The target, a helix-turn-helix protein from Promicromonospora: MSDGQLRRMTGSEVWCAREALGLERSDLGRLLGNRAEIVRDWERGKLNVPFRVREQMDELEAITAKEVERLTADLRQMPQPVVVVYSDKEPQPPAVARFGVRWWRTVAARAAGNVPGTRIGTTSEIDSIGHES

The starting binder: MSEEEKKKVEKLWRKLAILLQQLKSYASFGNPENKKEAKKMLKLMRKFFPKIKKGGIEKYKDELEKMYKKVDKAAKELKKKQ

Folding the sequences together gives this model.
């Protein structure tokens, strides 16, 4: 009974999960092996979401939660904690290159929220801390 | 220590914190060779960070400079090899 009762994610469930992870449609498409237009069509209800997408989204959520947990632990151990974030035009570490700059900003924001006093910025902004007029 | 020197040490610390985050990215998501090298460098930093937390970044200025140069060089090599 229960094993044969799998159901698809709804388009709205995909859309909410993607936004919560900070993934653009193109990022999610690339990660799942689909074009951004296919993700858009899922989210708008024009195409059914494939059954496997639930597991794929669960995996992305687990990866993201783990990175937030790891970054939080690091920030708690730092005097003057800082987190660097990136633009599309800068060289990106492997995690950022794989999941996207917006996803990394989501990770950074969640981790910084766990550790009061954490500063978030680009390399240039972090270099400028303490030079305020 | 002068206010200018203190700001220099804090800036050096922020640069090292950035490199730590980059090393962790290579250790988790880099190619196999870079994962191995990044983990070796992270091991060195693990020994260093408790001292900084306890004694403060200003006390360890010279050690910070040496660690920064070593980690910065390693991070540049990881970037080239990724």
């Amino acid at each position: 009974m229960s094993d044969g009762q799998l159901r698809r994610m709804t388009g709205s469930e995909v859309w909410c999960a993607r936004e919560a992870l900070g993934l653009e449609r193109s990022d999610l498409g690339r990660l799942l092996g689909n074009r951004a237009e296919i993700v858009r069509d899922w989210e708008r209800g024009k195409l059914n979401v494939p059954f496997r997408v639930r597991e794929q989204m669960d995996e992305l959520e687990a990866i993201t939660a783990k990175e937030v947990e790891r970054l939080t632990a690091d920030l708690r151990q730092m005097p003057q904690p800082v987190v660097v974030v990136y633009s599309d035009k800068e060289p990106q570490p492997p995690a950022v290159a794989r999941f996207g700059v917006r996803w990394w900003r989501t990770v950074a924001a969640r981790a910084a929220g766990n550790v009061p006093g954490t500063r978030i910025g680009t390399t240039s902004e972090i270099d400028s801390i303490g030079h305020e007029s | 220590m002068s206010e200018e020197e203190k700001k220099k040490v804090e800036k050096l610390w922020r640069k090292l914190a950035i490199l730590l985050q980059q090393l962790k990215s290579y250790a988790s998501f880099g190619n196999p060779e870079n994962k191995k090298e990044a983990k070796k460098m992270l091991k060195l930093m693990r020994k260093f960070f408790p001292k900084i937390k306890k004694g403060g970044i200003e006390k360890y200025k010279d050690e910070l400079e040496k660690m920064y140069k070593k980690v910065d060089k390693a991070a540049k090599e990881l970037k080239k090899k990724q």

The binder lays its first helix across the target's Val82 to Val84 strand and neighbouring hydrophobic residues, including Leu71, Met78 and Ile126. The target's Glu67, Asp74 and Asp127 add negative charge around the site. All structures and changes in binding here are predicted, not measured. Each step mutates the parent sequence, the best binder so far.

What does Arg14Val/Gln82Phe do? The result is inferior by the score. Arg14 lay against the target's Val82, Ile126 and Ile129, hydrogen bonding to the backbone of both isoleucines. Valine can make no such bonds and only grazes the site, which likely outweighs Phe82's added contact with target Ala97.

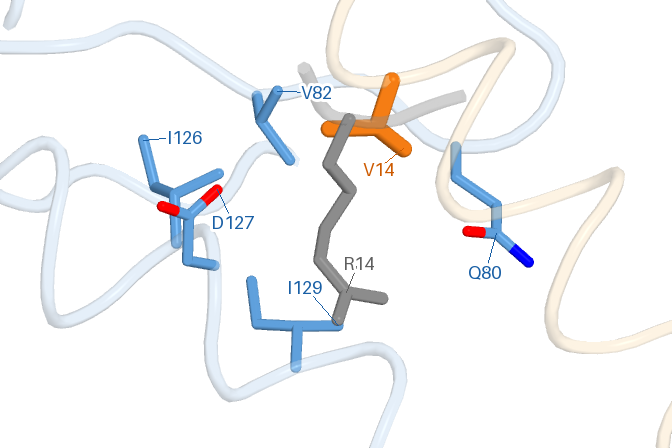
Arg14Val near Val82, Ile126 and Ile129, with the old side chain gray, the new one orange and target residues blue. The close-ups each come from a single predicted structure, whose polar contacts are dashed; some don't hold up in repeat predictions, and the text doesn't count them.

How does Lys11Arg/Ile18Val/Lys24His fare? It is superior by the score and becomes the parent sequence. Arg11 forms a salt bridge with the target's Asp127, which lysine merely touched. Val18 keeps target Val84 and Ile126 but releases Thr123. His24 trades a salt bridge with target Asp74 for a hydrogen bond to Glu67 and packing against Arg70. No one mutation can take the credit.

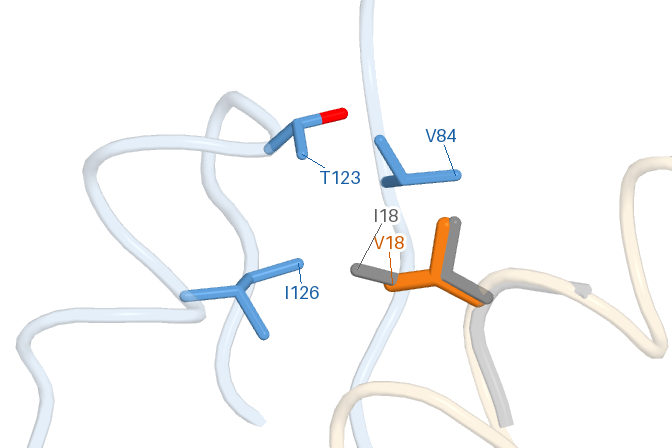
Ile18Val with the target's Val84, Thr123 and Ile126.

What about Ser25Lys/Phe49Val? By the score, it is far inferior. Lys25 reaches the target's Val96 and Trp104 but loses serine's hydrogen bond to the Ala95 backbone, plausibly putting charge in greasy surroundings. Val49 gives up phenylalanine's contact with target Met78.

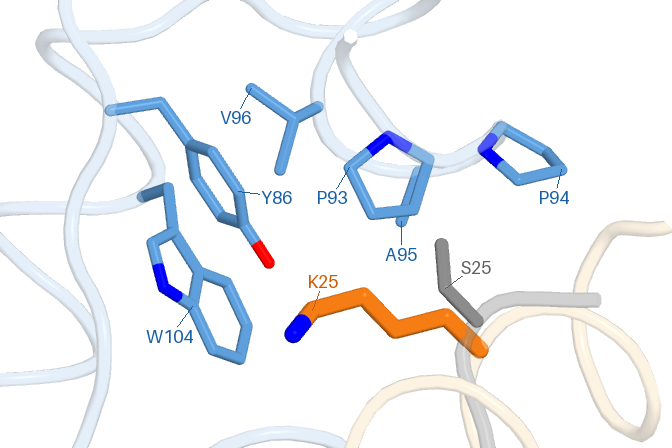
Ser25Lys near the target's Pro93, Ala95, Val96 and Trp104.

And Arg14Ser/Gly30Asp? This pair is far inferior by the score. Serine seems too short to replace arginine's backbone bonds, and the binder's Arg11 also loses its salt bridge. Asp30 settles against target Pro94, which glycine only brushed.

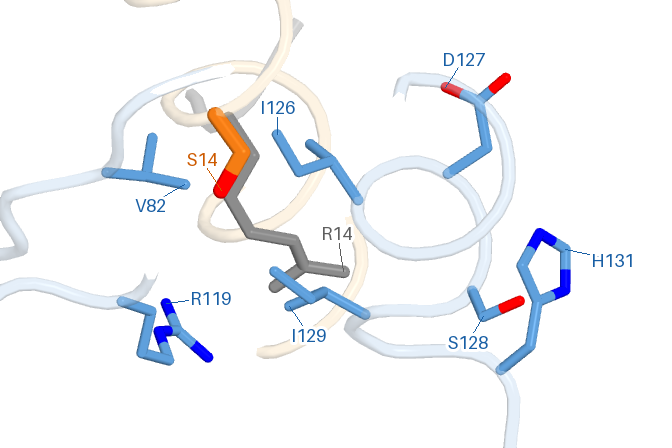
Arg14Ser beside the target's Ile126, Asp127 and Ile129.

Where does Arg11Lys/His24Tyr land? It is inferior by the score. Lysine keeps the charge but not the salt bridge to target Asp127, perhaps because arginine's broad tip pairs more readily with a carboxylate. Tyr24 hydrogen bonds to the target's Arg70 instead of Glu67.

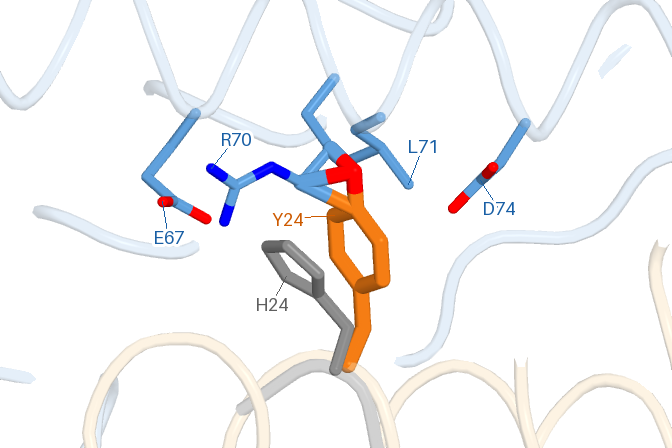
His24Tyr with the target's Glu67, Arg70 and Asp74.

What comes of Gln21Leu/Phe49Asp? The score rates it far inferior. Gln21 hydrogen bonded to the backbone of the target's Val82 and Val84, as an amide can along a strand edge. Leucine keeps only some of the packing. Asp49 replaces a hydrophobic partner for target Met78 with a charge and loses that contact.

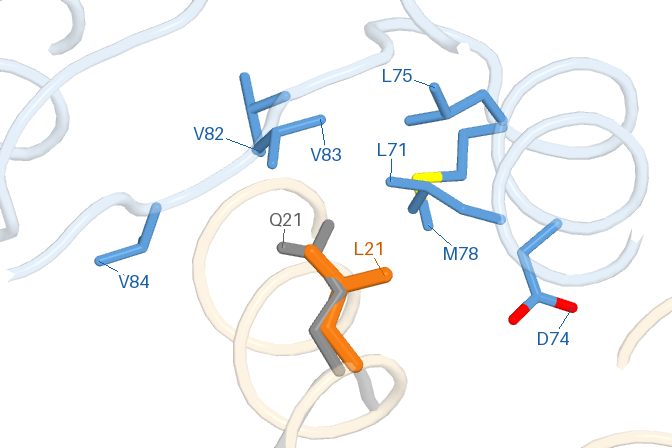
Gln21Leu by the target's Leu71, Val82, Val83 and Val84.

How about Arg11Val/Phe49Gln/Gln82Met? The trio is inferior by the score. Val11 cannot pair with target Asp127, although the binder's Lys15 takes over the salt bridge, possibly softening the loss. Gln49 and Met82 only skim the target's Met78 and Pro94, where their predecessors packed.

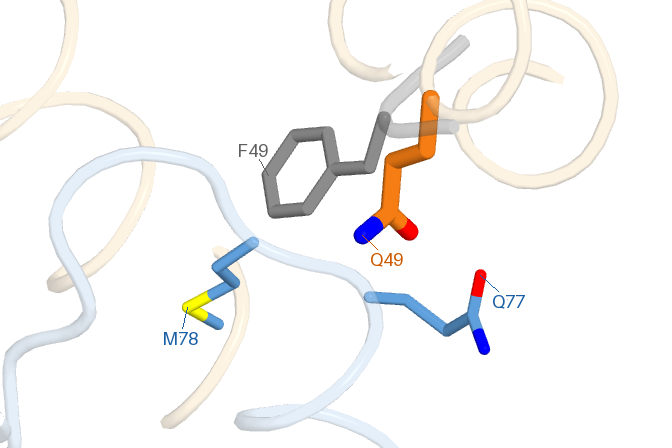
Phe49Gln beside the target's Gln77 and Met78.

What happens with Gln22Lys/Gln82Asn? It is about level by the score, so the parent sequence stays. Position 22 hardly meets target Tyr86 either way, and Asn82 loosens the contact with target Pro94. Both positions appear peripheral.

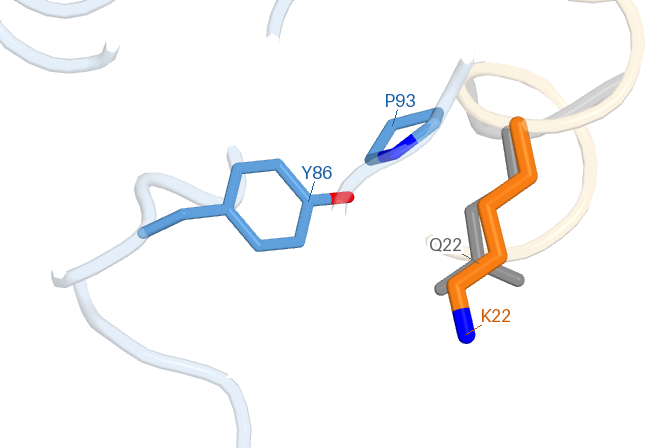
Gln22Lys near the target's Tyr86 and Pro93.

How does Glu10Asn/Phe29Asp/Phe49Tyr compare? It proves far inferior by the score. Asn10 still hydrogen bonds to target Gln80, and Tyr49 still covers target Met78. The likeliest cause is Asp29: phenylalanine nestled among the target's Ile63, Glu67, Pro94, Ala95 and Phe99, whereas a small acid holds none of this largely nonpolar patch.

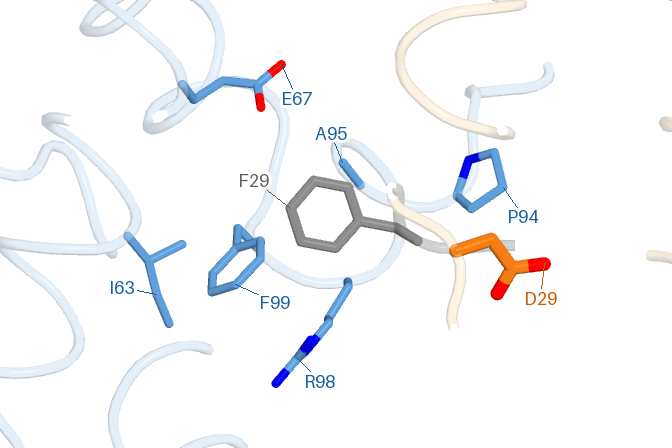
Phe29Asp with the target's Ile63, Glu67, Pro94 and Phe99.

What follows from Arg14Leu/Lys53Glu/Ile57His? By the score, this design is far inferior. Leu14 touches the target's Val82 and Ile129 without arginine's hydrogen bonds. Glu53 abandons lysine's bond to the target's Arg76 backbone and its packing along Gln77 to Pro79, and His57 leaves target Pro79. Any of these could contribute.

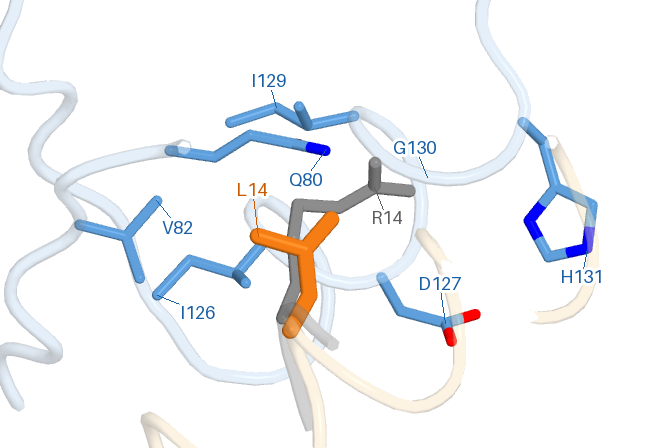
Arg14Leu near the target's Val82, Ile126 and Ile129.

What does Glu63Ala/Lys76Ala bring? It is superior by the score and is carried forward as the parent sequence. Both positions lie in the binder's third helix, with no steady target contact before or after, so contacts do not explain the gain. Alanine favors helices and might steady the fold.

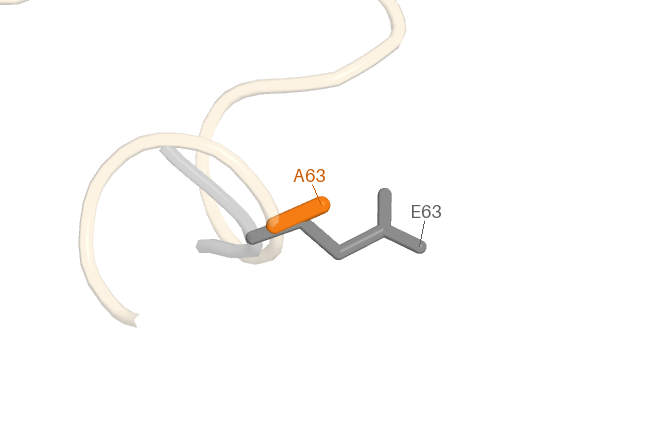
Glu63Ala, with no target residue close enough to draw.

How does Arg11Leu/Leu20Arg/Arg46Lys turn out? It is far inferior by the score. The binder adopts a different pose, without the salt bridges from Arg11 to target Asp127 and from Arg46 to target Asp74. Leu20 rested on that Asp74, while Arg20 ends up grazing the target's Tyr86 and Thr123.

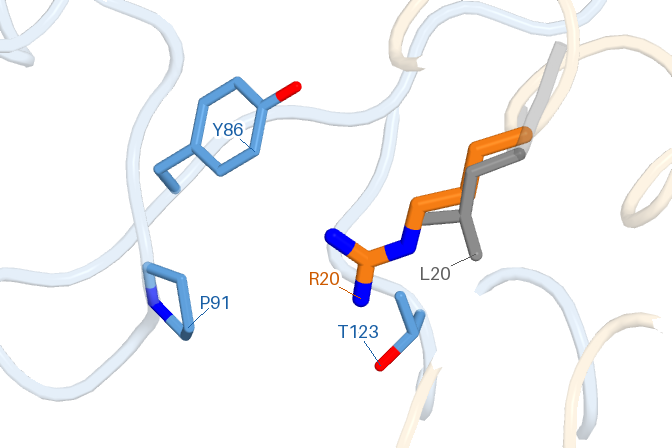
Leu20Arg near the target's Tyr86 and Thr123, with the old binder laid onto the new pose.

What of Arg14Gln/Gln21His? The score marks it far inferior. Gln14 touches target Ile126 but makes none of arginine's backbone bonds. His21 keeps the bond to target Val82 while losing Val84 and Leu71, so polarity alone appears insufficient at either position.

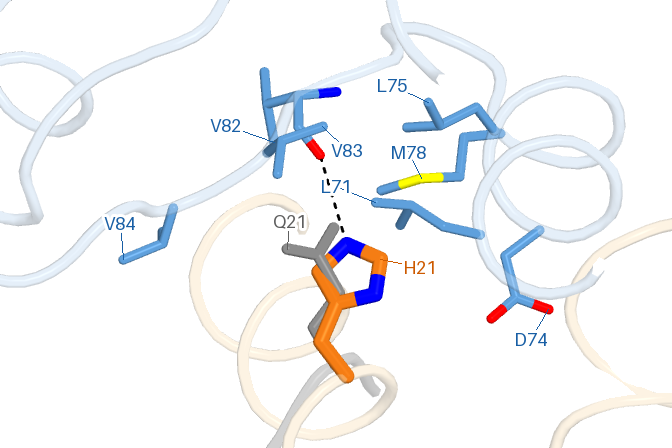
Gln21His with the target's Leu71, Val82 and Val84.

And Arg14Gln/Leu20Met/Arg46Gln? This set is far inferior by the score. Met20 preserves leucine's contact with target Asp74, but neutral Gln46 loses the salt bridge to it. Gln14 again packs without bonding to the target backbone. The missing polar contacts are the probable cost.

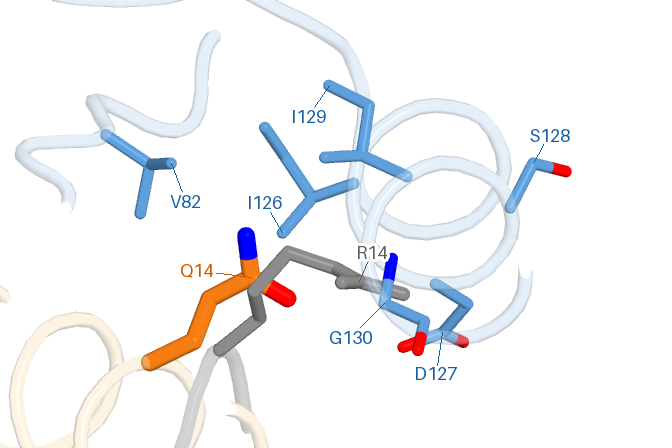
Arg14Gln beside the target's Val82, Ile126 and Ile129.

What does Arg14Tyr/Leu20Tyr/Gln21Phe give? It roughly ties by the score, and the parent sequence is kept. The backbone bonds from positions 14 and 21 vanish, but Tyr14 retains the packing and bonds to target Gln80. Tyr20 bonds to target Asp74 and reaches Met78, while Phe21 spreads across the target's Leu71, Met78, Val82 to Val84 and Trp104. Broad aromatic contact may make up for the lost bonds.

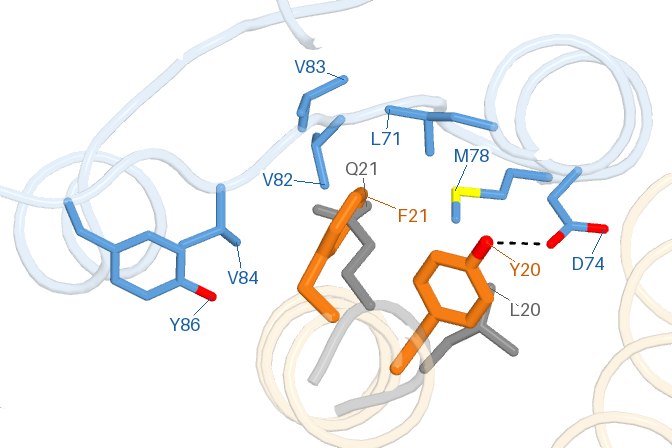
Gln21Phe and Leu20Tyr among the target's Leu71, Asp74, Met78 and Val82 to Val84.

How does Arg14Lys/Arg46Thr/Lys53Arg do? It comes out far inferior by the score. Lys14 keeps arginine's charge yet misses its backbone bonds. Thr46 loses target Asp74, and Arg53 holds only target Gln77 from the stretch lysine covered. Matching the charge does not seem to preserve the fit.

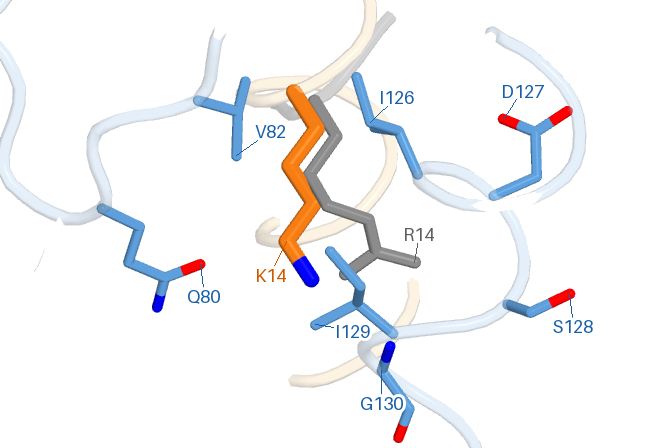
Arg14Lys near the target's Val82, Ile126 and Asp127.

What results from Arg11Phe/Gln21Leu? The pair is far inferior by the score. Phe11 leans on target Asp127 without a salt bridge, though the binder's Lys15 supplies one. Leu21 touches only target Val83, apparently offering neither glutamine's bonds nor phenylalanine's breadth.

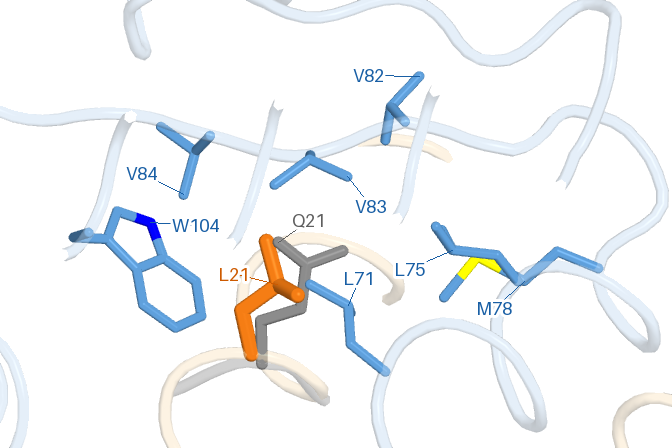
Gln21Leu with the target's Leu71, Val82, Val83 and Val84.

Where does Arg11Asn/Leu20Arg leave the binder? Far inferior by the score. Asn11 loses target Asp127, and Arg20 moves from target Asp74 toward Val84, Tyr86 and Thr123 in a changed pose. Both designs with Arg20 shift, hinting that it unsettles the docking, although both also lack Arg11.

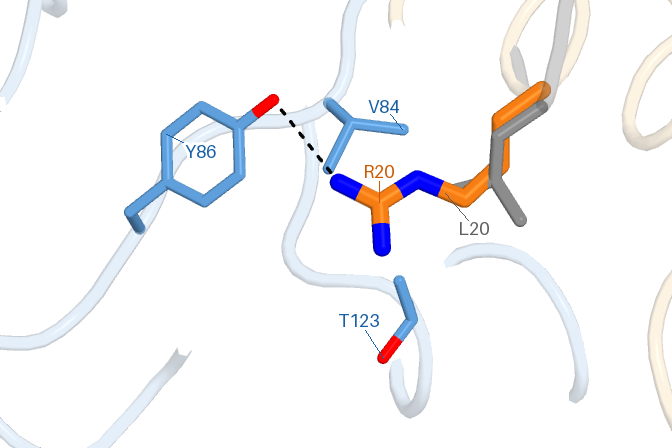
Leu20Arg near the target's Val84, Tyr86 and Thr123, with the old binder laid onto the new pose.

The best design carries Lys11Arg/Ile18Val/Lys24His and Glu63Ala/Lys76Ala. It is far superior to the start by the score, with a confidently predicted interface.

Its sequence: MSEEEKKKVERLWRKLAVLLQQLHSYASFGNPENKKEAKKMLKLMRKFFPKIKKGGIEKYKDALEKMYKKVDKAAAELKKKQ

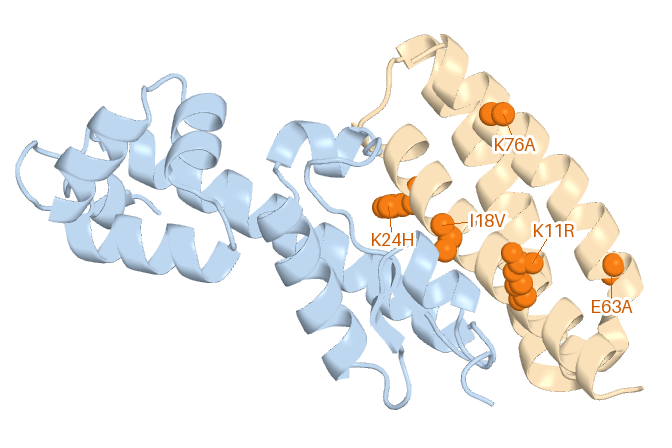
The final complex, with the target pale blue, the binder pale orange and side chains that differ from the start as orange spheres.

So what does this target want? Mutations came in groups, so single-position preferences are inferences. The predictions favor a first helix that both packs and hydrogen bonds: Arg14 for the backbone of the target's Ile126, Asp127 and Ile129, and Gln21 for that of Val82 and Val84. Aromatics at 14, 20 and 21 together score about as well.

Around that core, the predictions favor Arg11 and Arg46 facing the target's Asp127 and Asp74, and Phe29 and Phe49 over its Phe99 patch and Met78. They also favor a small hydrogen bonder at 25, His24 near target Glu67, and Lys53 and Ile57 by target Pro79. They disfavor aliphatic or short polar residues at 14, lysine at 14 or 25, leucine or histidine at 21, arginine at 20, and acids at 29, 49 or 53.